# A nanobody against a biotin carboxyl carrier protein

The surface covered by this nanobody lay across several strands and adjoining loops, where exposed hydrophobic side chains sat among acidic ones. It belonged to the biotin carboxyl carrier protein of acetyl-CoA carboxylase from the TACK group of archaea. All structures and binding effects described here were computed, and none was measured.

Target sequence: MRRTMTPKRHGEGAVTAPMTGKILSVMVKKGDQVKVGQILCVLEAMKMENEIMAPKTGTVQEVYVSEDSSVSEGEALFVVS

Starting nanobody sequence: QVQLVETGGGLVQAGGSLRLSCAASGNTSNVFRLGWYRQAPGKQRELVAAIYSKGRTFYADSVQGRFTISRDNAKNAVYLQMNSLTPEDTAVYFCNARAINLADPSNPLDYWGQGTQVTVSS

The predicted pose of the binder on its target:
């Protein structure tokens, strides 16, 4: 018996919040070219700054957050493809 | 390419106040965060406060409520108002600018001033 796993997806190229917090700054807009490791936004969680980085080189297709957005762990923040 | 010059440090009695200033010059167009770090003798440099380009602020827990970071975009200046100072605040305070590195965006740039000594006597 063969099992097929369907990957859990937020859409191809989704960049998600690693933890619940508040967005302090957003450095990119839709249409920007970004490189892997480039900072997309800064998230405050647990009284720490967390720099959220592009997981790959590509174009910012969507920006779902703005400064002062509250986000939950796993929530999509950007799409990069 | 960003130069930072701190002023305002000095000796102050416990319970007193100081205001630090930092003037930024050079190519500041990609700076997304300005901030203050401090380093006490025998300790690692620690972030004290930061201000982002659209005005959001961040404070270390040890200074929350006593210190206020602000900036003047027209002058490219950042300030740290330090109230209710204690001897534990004694340190060299460094101005910092963090910028997007367009040539290598995976490696953001940090610029530092020379530091200004703050000494809080009991």
């Amino acid at each position: 018996m063969r099992r097929t796993m369907t990957p859990k997806r937020h859409g191809e190229g989704a960049v998600t919040a690693p933890m619940t917090g508040k967005i302090l700054s957003v450095m990119v807009k839709k249409g920007d070219q970004v490189k892997v490791g480039q900072i997309l936004c800064v998230l405050e969680a647990m009284k720490m700054e967390n720099e959220i980085m592009a997981p790959k080189t590509g174009t910012v297709q969507e920006v779902y957050v703005s400064e002062d957005s509250s986000v939950s762990e796993g929530e999509a923040l950007f799409v990069v493809s | 390419q960003v130069q930072l010059v701190e002023t305002g440090g000095g000796l102050v009695q416990a319970g007193g106040s100081l205001r630090l200033s930092c003037a930024a010059s050079g190519n500041t167009s990609n700076v997304f965060r300005l901030g203050w770090y401090r380093q006490a003798p025998g300790k690692q440099r620690e972030l004290v406060a930061a201000i982002y380009s659209k005005g959001r602020t961040f404070y270390a827990d040890s200074v929350q409520g006593r210190f206020t970071i602000s900036r003047d975009n027209a002058k490219n200046a950042v300030y740290l108002q330090m109230n209710s100072l204690t001897p534990e605040d004694t340190a060299v305070y460094f101005c910092n600018a963090r910028a997007i590195n367009l040539a290598d965006p995976s490696n953001p740039l940090d610029y530092w001033g020379q530091g200004t000594q703050v000494t809080v006597s009991s």

Residues are numbered sequentially along each chain, without an antibody numbering scheme. In the starting model, the binder's CDR1 loop reached target Met27 and Glu49, CDR2 spread over Leu24, Glu49 and their surroundings, and CDR3 met Glu51 and the stretch from Lys35 to Ile39. Each mutant was compared with its parent, the best design up to that point, and replaced it only if predicted to bind better.

## The glutamates and the CDR3 edge

The first mutant had threonine in place of Arg33, lysine in place of Arg98 and glutamine in place of Ile100. The arginines had formed salt bridges with target Glu49 and Glu51, respectively, while Ile100 grazed Met27. The predicted interaction suffered. The mutant could not be placed reliably on the target; threonine cannot form a salt bridge, but the loss could not be assigned to one mutation.

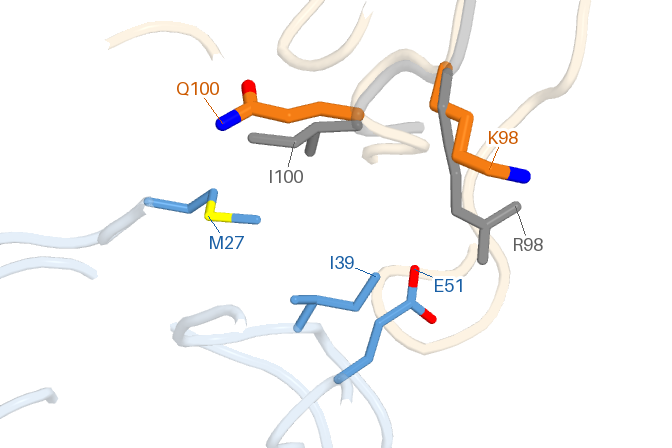
Lys98 and Gln100 overlaid on the parent's pose near target Met27, Ile39 and Glu51, with old side chains gray, new ones orange and target residues blue. Dashes in these pictures mark polar contacts in a single prediction; only those that persist from model to model count as bonds in the text.

Arginine was next put in place of Pro105, which rested against target Lys35 and Gln38. After this mutation, the nanobody was predicted to bind more loosely. Its position became uncertain, perhaps because this version of CDR3 relied on proline's ring to restrain its backbone.

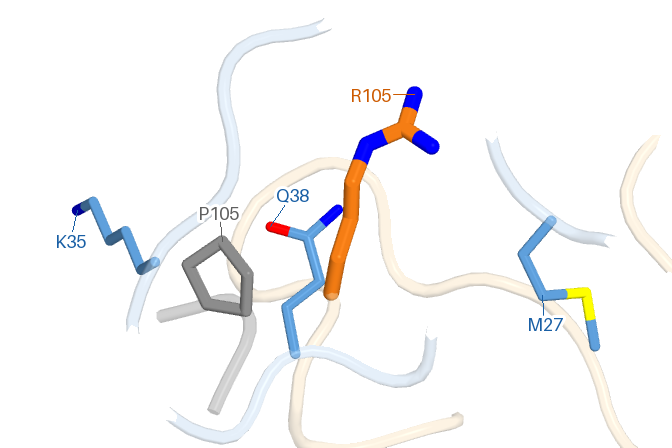
Arginine in place of Pro105, with target Met27, Lys35 and Gln38.

Another mutant combined arginine in place of Ala50, glutamine in place of Phe58 and lysine in place of Arg98. Ala50 had only brushed target Glu49, Phe58 lay against Glu44, Lys47, Met48 and Glu49, and Arg98 paired with Glu51. Together the mutations weakened predicted binding. No dependable pose emerged, so it was unclear whether crowding at position 50 or either other change was responsible.

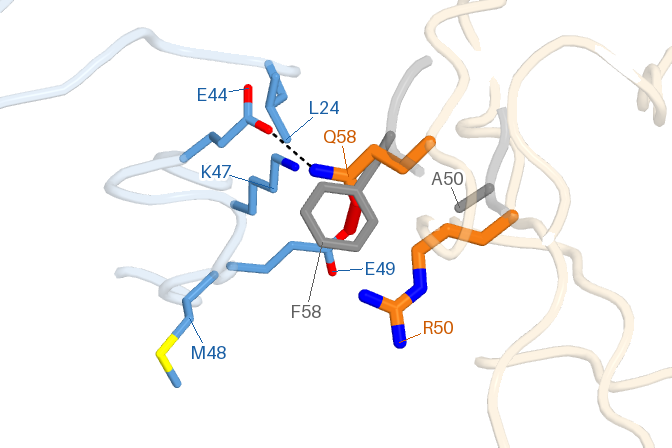
Gln58 and Arg50, with target Leu24, Glu44, Lys47, Met48 and Glu49.

Methionine in place of Phe58, tryptophan in place of Ile100 and tyrosine in place of Pro105 altered side chains facing the target's Glu44 to Glu49 patch, Met27, and Lys35 and Gln38, respectively. The modelled grip loosened. The complex was poorly defined, although the new aromatic rings offered more surface for packing.

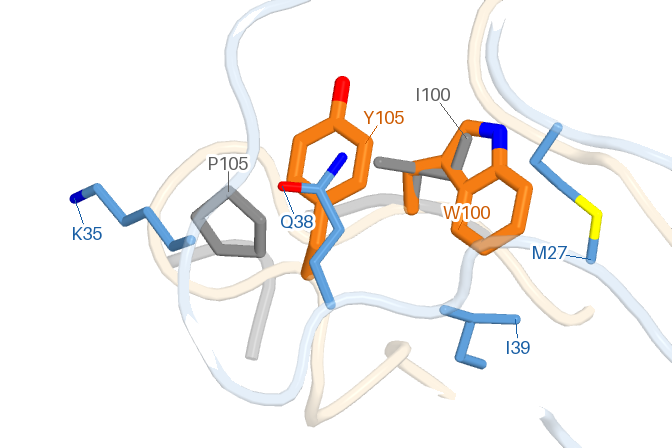
Tyr105 and Trp100 overlaid on the parent's pose, with target Met27, Lys35, Gln38 and Ile39.

Smaller residues followed: glycine in place of Ala50 near target Glu49, asparagine in place of Arg98 opposite Glu51, and serine in place of Pro105 beside Lys35 and Gln38. Predicted binding strength seemed lower than the parent's. No settled arrangement was found, and either lost charge or added backbone flexibility could have contributed.

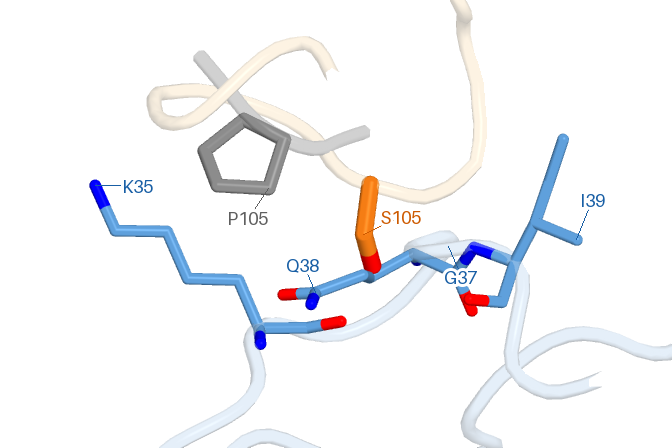
Ser105 overlaid on the parent's pose, with target Lys35, Gly37, Gln38 and Ile39.

## The rim of the interface

Lysine was placed in CDR2 in place of Ser53, which had no lasting contact with the target. The computed interaction suffered. The binding mode became uncertain, a result that the parent's contacts did not explain.

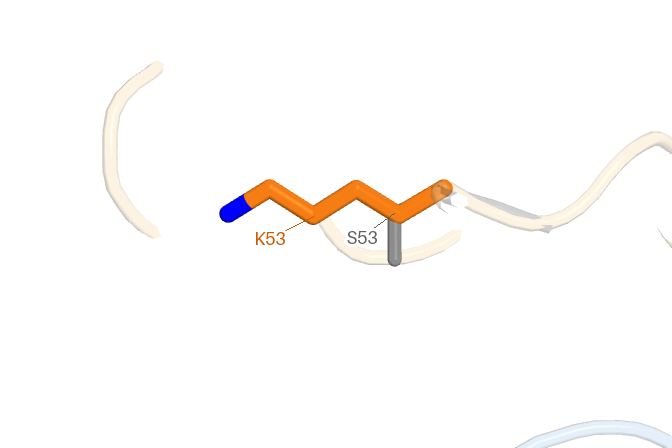
Lys53 overlaid on the parent's pose, with no target residue close enough to be drawn.

Tryptophan in place of Ile100, which lightly touched target Met27, was then tested alone. After the mutation, the model suggested looser binding. It gave no trustworthy pose; the rigid indole may have been too bulky for this site.

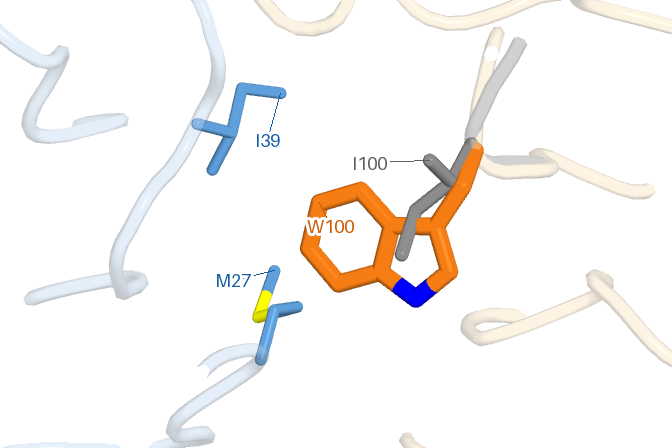
Trp100 overlaid on the parent's pose, with target Met27 and Ile39.

## The patch beneath binder position 58

Isoleucine in place of Phe58 was paired with arginine in place of Asn107. The ring had covered target Glu44 and Lys47 through Glu49, whereas the asparagine had no steady partner. The pair weakened predicted binding. With the mutant's placement in doubt, their separate effects could not be read.

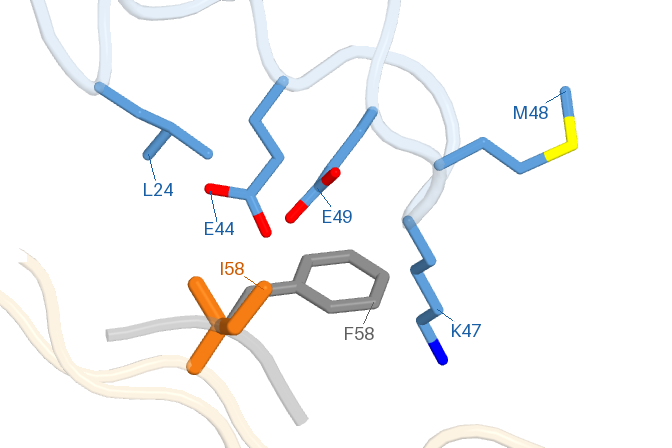
Isoleucine in place of Phe58, with target Leu24, Glu44, Lys47, Met48 and Glu49.

Lysine in place of Phe58 brought a positive charge to the same patch, which held two target glutamates and a lysine. The predicted grip loosened. No reliable complex formed in the model, suggesting that a flexible, charged chain was a poor substitute for hydrophobic packing here.

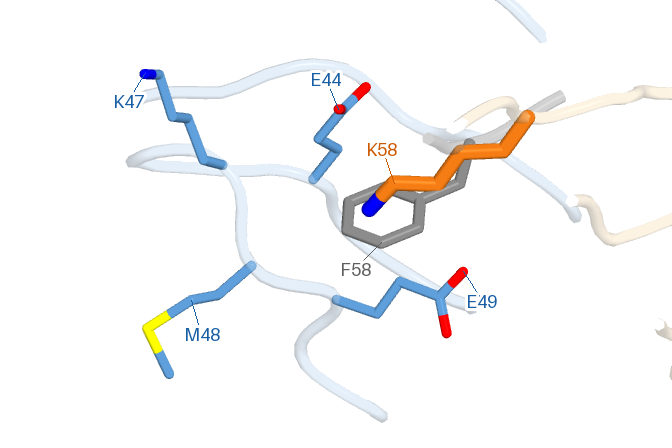
Lysine in place of Phe58, with target Glu44, Lys47, Met48 and Glu49.

Isoleucine in place of Phe58 was also combined with arginine in place of Pro105, changing both the contact with that patch and the one with target Lys35 and Gln38. Computed binding strength fell below the parent's. The pose was again unresolved, as it had been with Arg105 alone, so the isoleucine was not necessarily at fault.

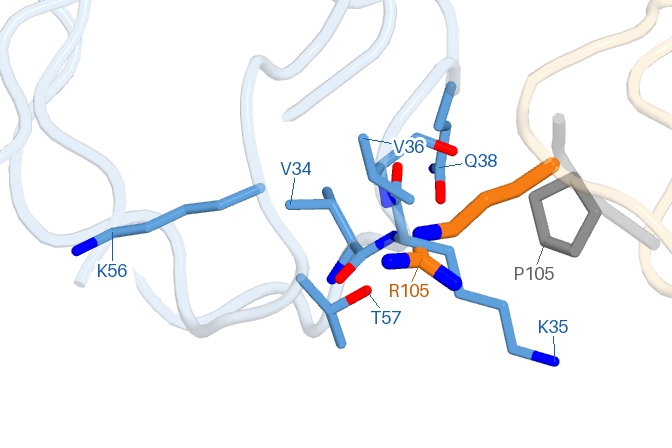
Arg105 overlaid on the parent's pose, with target residues including Lys35, Val36, Gln38 and Lys56.

Tyrosine in place of Phe32, which leaned on target Met27, was tried with tryptophan in place of Phe58, over the Glu44 to Glu49 patch. The predicted interaction suffered. The model could not seat this mutant with confidence; keeping both positions aromatic was evidently not enough.

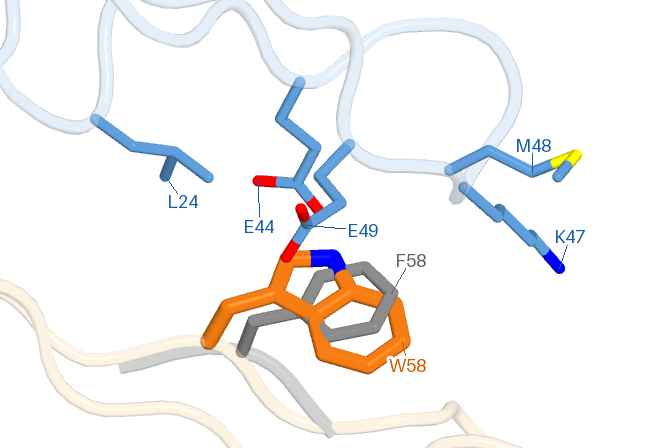
Tryptophan in place of Phe58, with target Leu24, Glu44, Lys47, Met48 and Glu49.

## The acidic corner and the surface around target Ile39

The next mutant carried serine in place of Arg56, arginine in place of Pro105 and phenylalanine in place of Pro108. Arg56 had lain against target Leu24 and formed a salt bridge with Asp68. Pro105 had touched Lys35 and Gln38, and Pro108 had touched Ile39. After these mutations, the nanobody was predicted to bind more tightly, and the mutant became the parent.

Phe108 now spread across target Met27, Ile39, Val42 and Glu51, while Arg105 lay along Gln38 and made a backbone-to-backbone hydrogen bond with Ile39. Ser56 hydrogen-bonded to Glu67 and Asp68, and binder Lys54 gained a backbone hydrogen bond to Glu67. In exchange, the binder lost the Arg98 salt bridge to Glu51, the Tyr52 contact with Val42 and the Ser106 hydrogen bond to Val36. Broader hydrophobic cover may have outweighed these losses, though no mutation could be credited individually. Arg105 had been unfavorable alone, so its effect apparently depended on its companions.

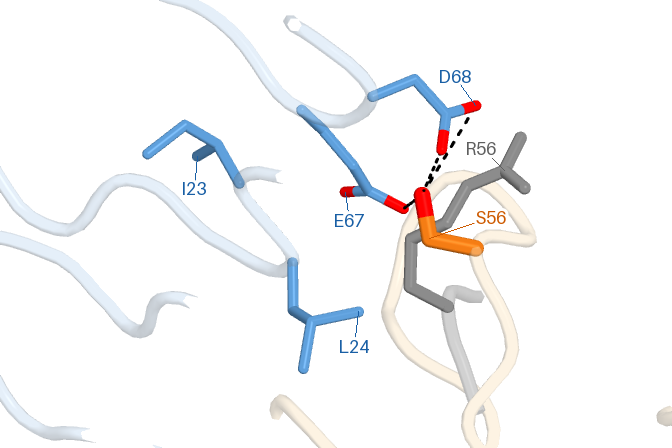
Serine in place of Arg56, with target Ile23, Leu24, Glu67 and Asp68.

In this parent, valine was put in place of Phe32, which rested on target Met27. The mutation greatly weakened predicted binding. A well-defined pose was lost, probably because the short side chain could not reproduce the ring's contact with methionine or its support of the binder's loops.

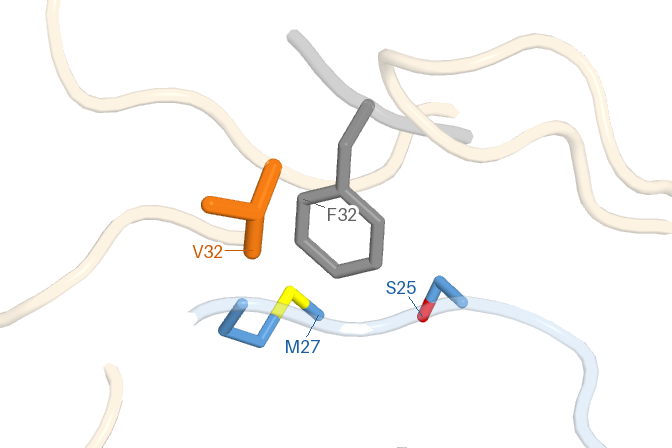
Valine in place of Phe32, with target Ser25 and Met27.

Arginine in place of Asn107, which now skimmed target Ile39, was tested on its own. The modelled grip tightened greatly, and this mutant became the parent. Yet Arg107 also made only glancing contact with Ile39, so the contacts did not explain the gain. Longer-range attraction to the acidic surface or a steadier CDR3 was possible, but neither had rescued the earlier mutant that paired Arg107 with Ile58.

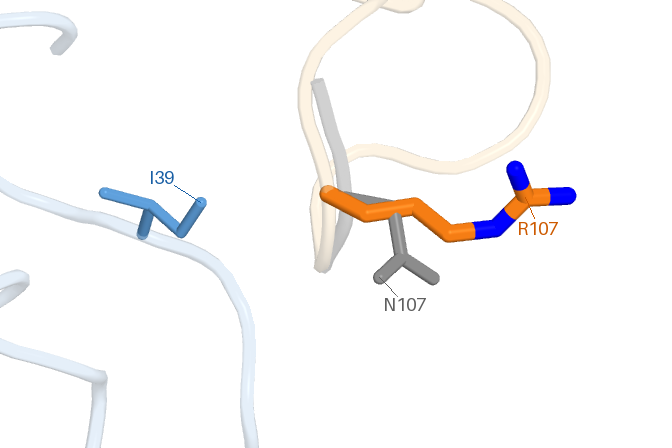
Arginine in place of Asn107, with target Ile39.

## CDR2 over target Leu24 and Glu49

Isoleucine was introduced in place of Tyr52, which lay on target Leu24 and Ser25 and hydrogen-bonded to Glu49. Predicted binding strength seemed far lower than the parent's. The mutant had no convincing placement. Isoleucine lacks both the flat ring and the hydroxyl, which presumably let tyrosine serve hydrophobic and acidic neighbors at once.

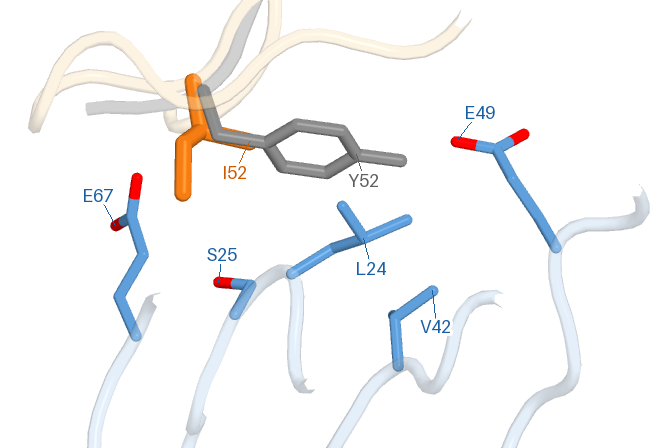
Ile52 overlaid on the parent's pose, with target Leu24, Ser25, Val42, Glu49 and Glu67.

Lysine in place of Ser53 was revisited in the current parent, where the serine just reached target Glu67. The predicted interaction was essentially unaffected, and the parent was kept. The lysine also only brushed Glu67, forming no salt bridge. A mutation unfavorable in the starting design was thus tolerated here, perhaps because the rest of the interface was firmer.

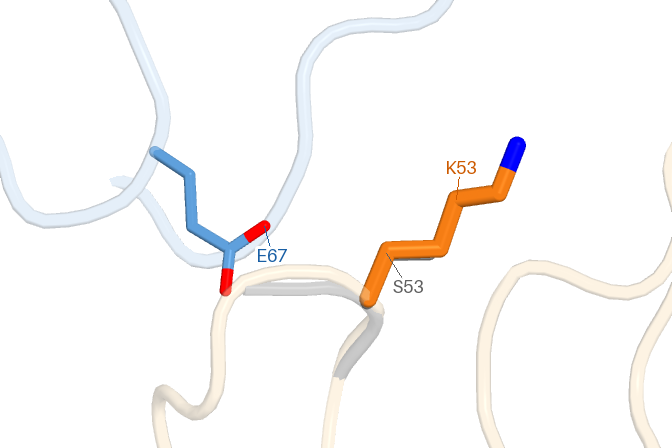
Lysine in place of Ser53, with target Glu67.

Arginine in place of Ser53, at the fringe of target Glu67, was then combined with isoleucine in place of Phe58, over Glu44 and Lys47 through Glu49. After these mutations, the nanobody was expected to bind more tightly, and the mutant became the parent.

Arg53 hardly engaged Glu67. Ile58 kept Glu44 and Glu49, gave up Lys47 and Met48, and reached Leu24. Binder Tyr52 gained packing against Glu49, and Ile100 settled onto Met27. Ser56 exchanged its Glu67 contacts for a hydrogen bond to target Lys22. The smaller, branched residue may have allowed a closer seating, but the mutations were not separated, and Ile58 had appeared in unfavorable mutants of the starting design.

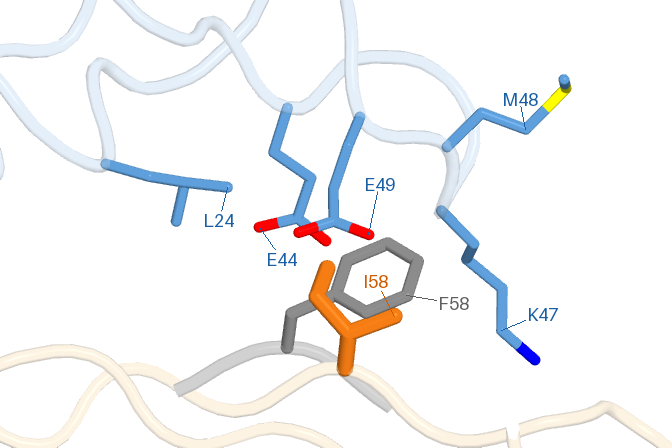
Isoleucine in place of Phe58, with target Leu24, Glu44, Lys47, Met48 and Glu49.

Lysine in place of Arg33 and tryptophan in place of Tyr52 changed both polar partners of target Glu49, one a salt bridge and the other a hydrogen bond. Tyr52 had also rested on Leu24, Ser25 and Glu49. The pair sharply weakened predicted binding. Lys33 preserved the salt bridge, and Trp52 still touched Leu24 and Glu49, but the hydrogen bond and Ser25 contact disappeared. Binder Ile58 also lost Glu49. These changes pointed toward the tryptophan, without excluding a cost from the lysine.

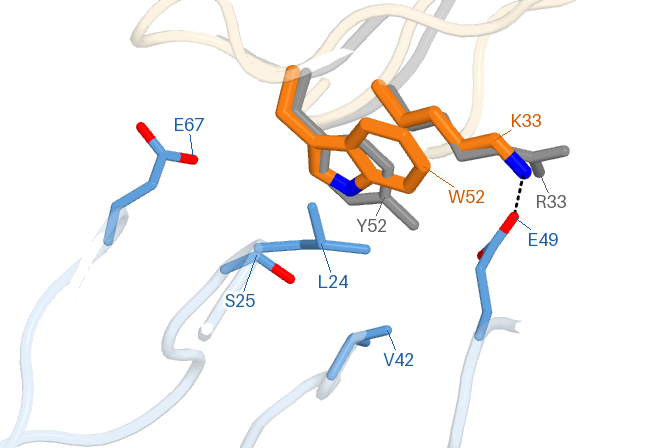
Trp52 and Lys33, with target Leu24, Ser25, Val42, Glu49 and Glu67.

## CDR3 against target Gln38 and Ile39

Asparagine in place of Asp104, which had no stable target contact, was combined with prolines in place of Arg105 and Phe108. Arg105 had held target Gln38 and the Ile39 backbone, while Phe108 covered Met27, Ile39, Val42 and Glu51. The predicted grip loosened greatly. No credible pose remained. Proline has neither a backbone NH to donate a hydrogen bond nor phenylalanine's reach, so restoring the original residues plausibly undid these contacts, although Asn104 may have contributed.

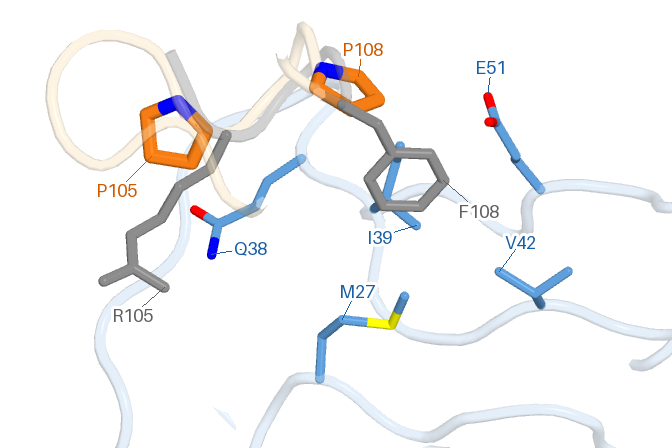
Prolines in place of Phe108 and Arg105, with target Met27, Gln38, Ile39, Val42 and Glu51.

## The complete interface

The best design carried Arg53, Ser56, Ile58, Arg105, Arg107 and Phe108. It had a confidently modelled interface and was predicted to bind far better than the starting nanobody.

Final sequence: QVQLVETGGGLVQAGGSLRLSCAASGNTSNVFRLGWYRQAPGKQRELVAAIYRKGSTIYADSVQGRFTISRDNAKNAVYLQMNSLTPEDTAVYFCNARAINLADRSRFLDYWGQGTQVTVSS

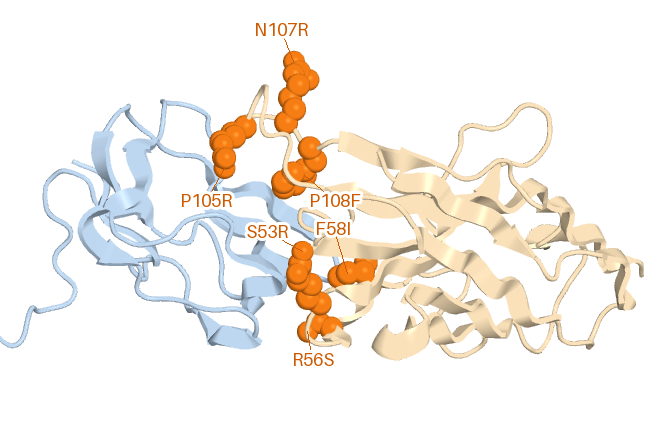
The final complex, with the target pale blue, the binder pale orange and side chains that differ from the start as orange spheres.

## What the target wanted from a binder

The predictions favored hydrophobic cover over target Met27, Ile39 and Val42, supplied by binder Phe108 with Phe32 and Ile100 on the methionine. Around target Leu24 and Glu49, they favored the ring and hydroxyl of Tyr52, a salt bridge from Arg33 and, in the improved background, compact Ile58. At the edges, the best design used Ser56 for hydrogen bonds to target Lys22 and Asp68, Lys54 against Glu67 and Asp68, and Arg105 against Gln38 and the Ile39 backbone. Arg107 was strongly favored despite scant contact.

The predictions argued against shrinking Phe32, replacing Tyr52, or restoring both CDR3 prolines. In the starting design, they also disfavored tryptophan at position 100 and lysine at 58. Added positive charge was no general remedy for this acidic surface, and choices at binder positions 53, 58, 105 and 107 had to be judged together with the rest of the design.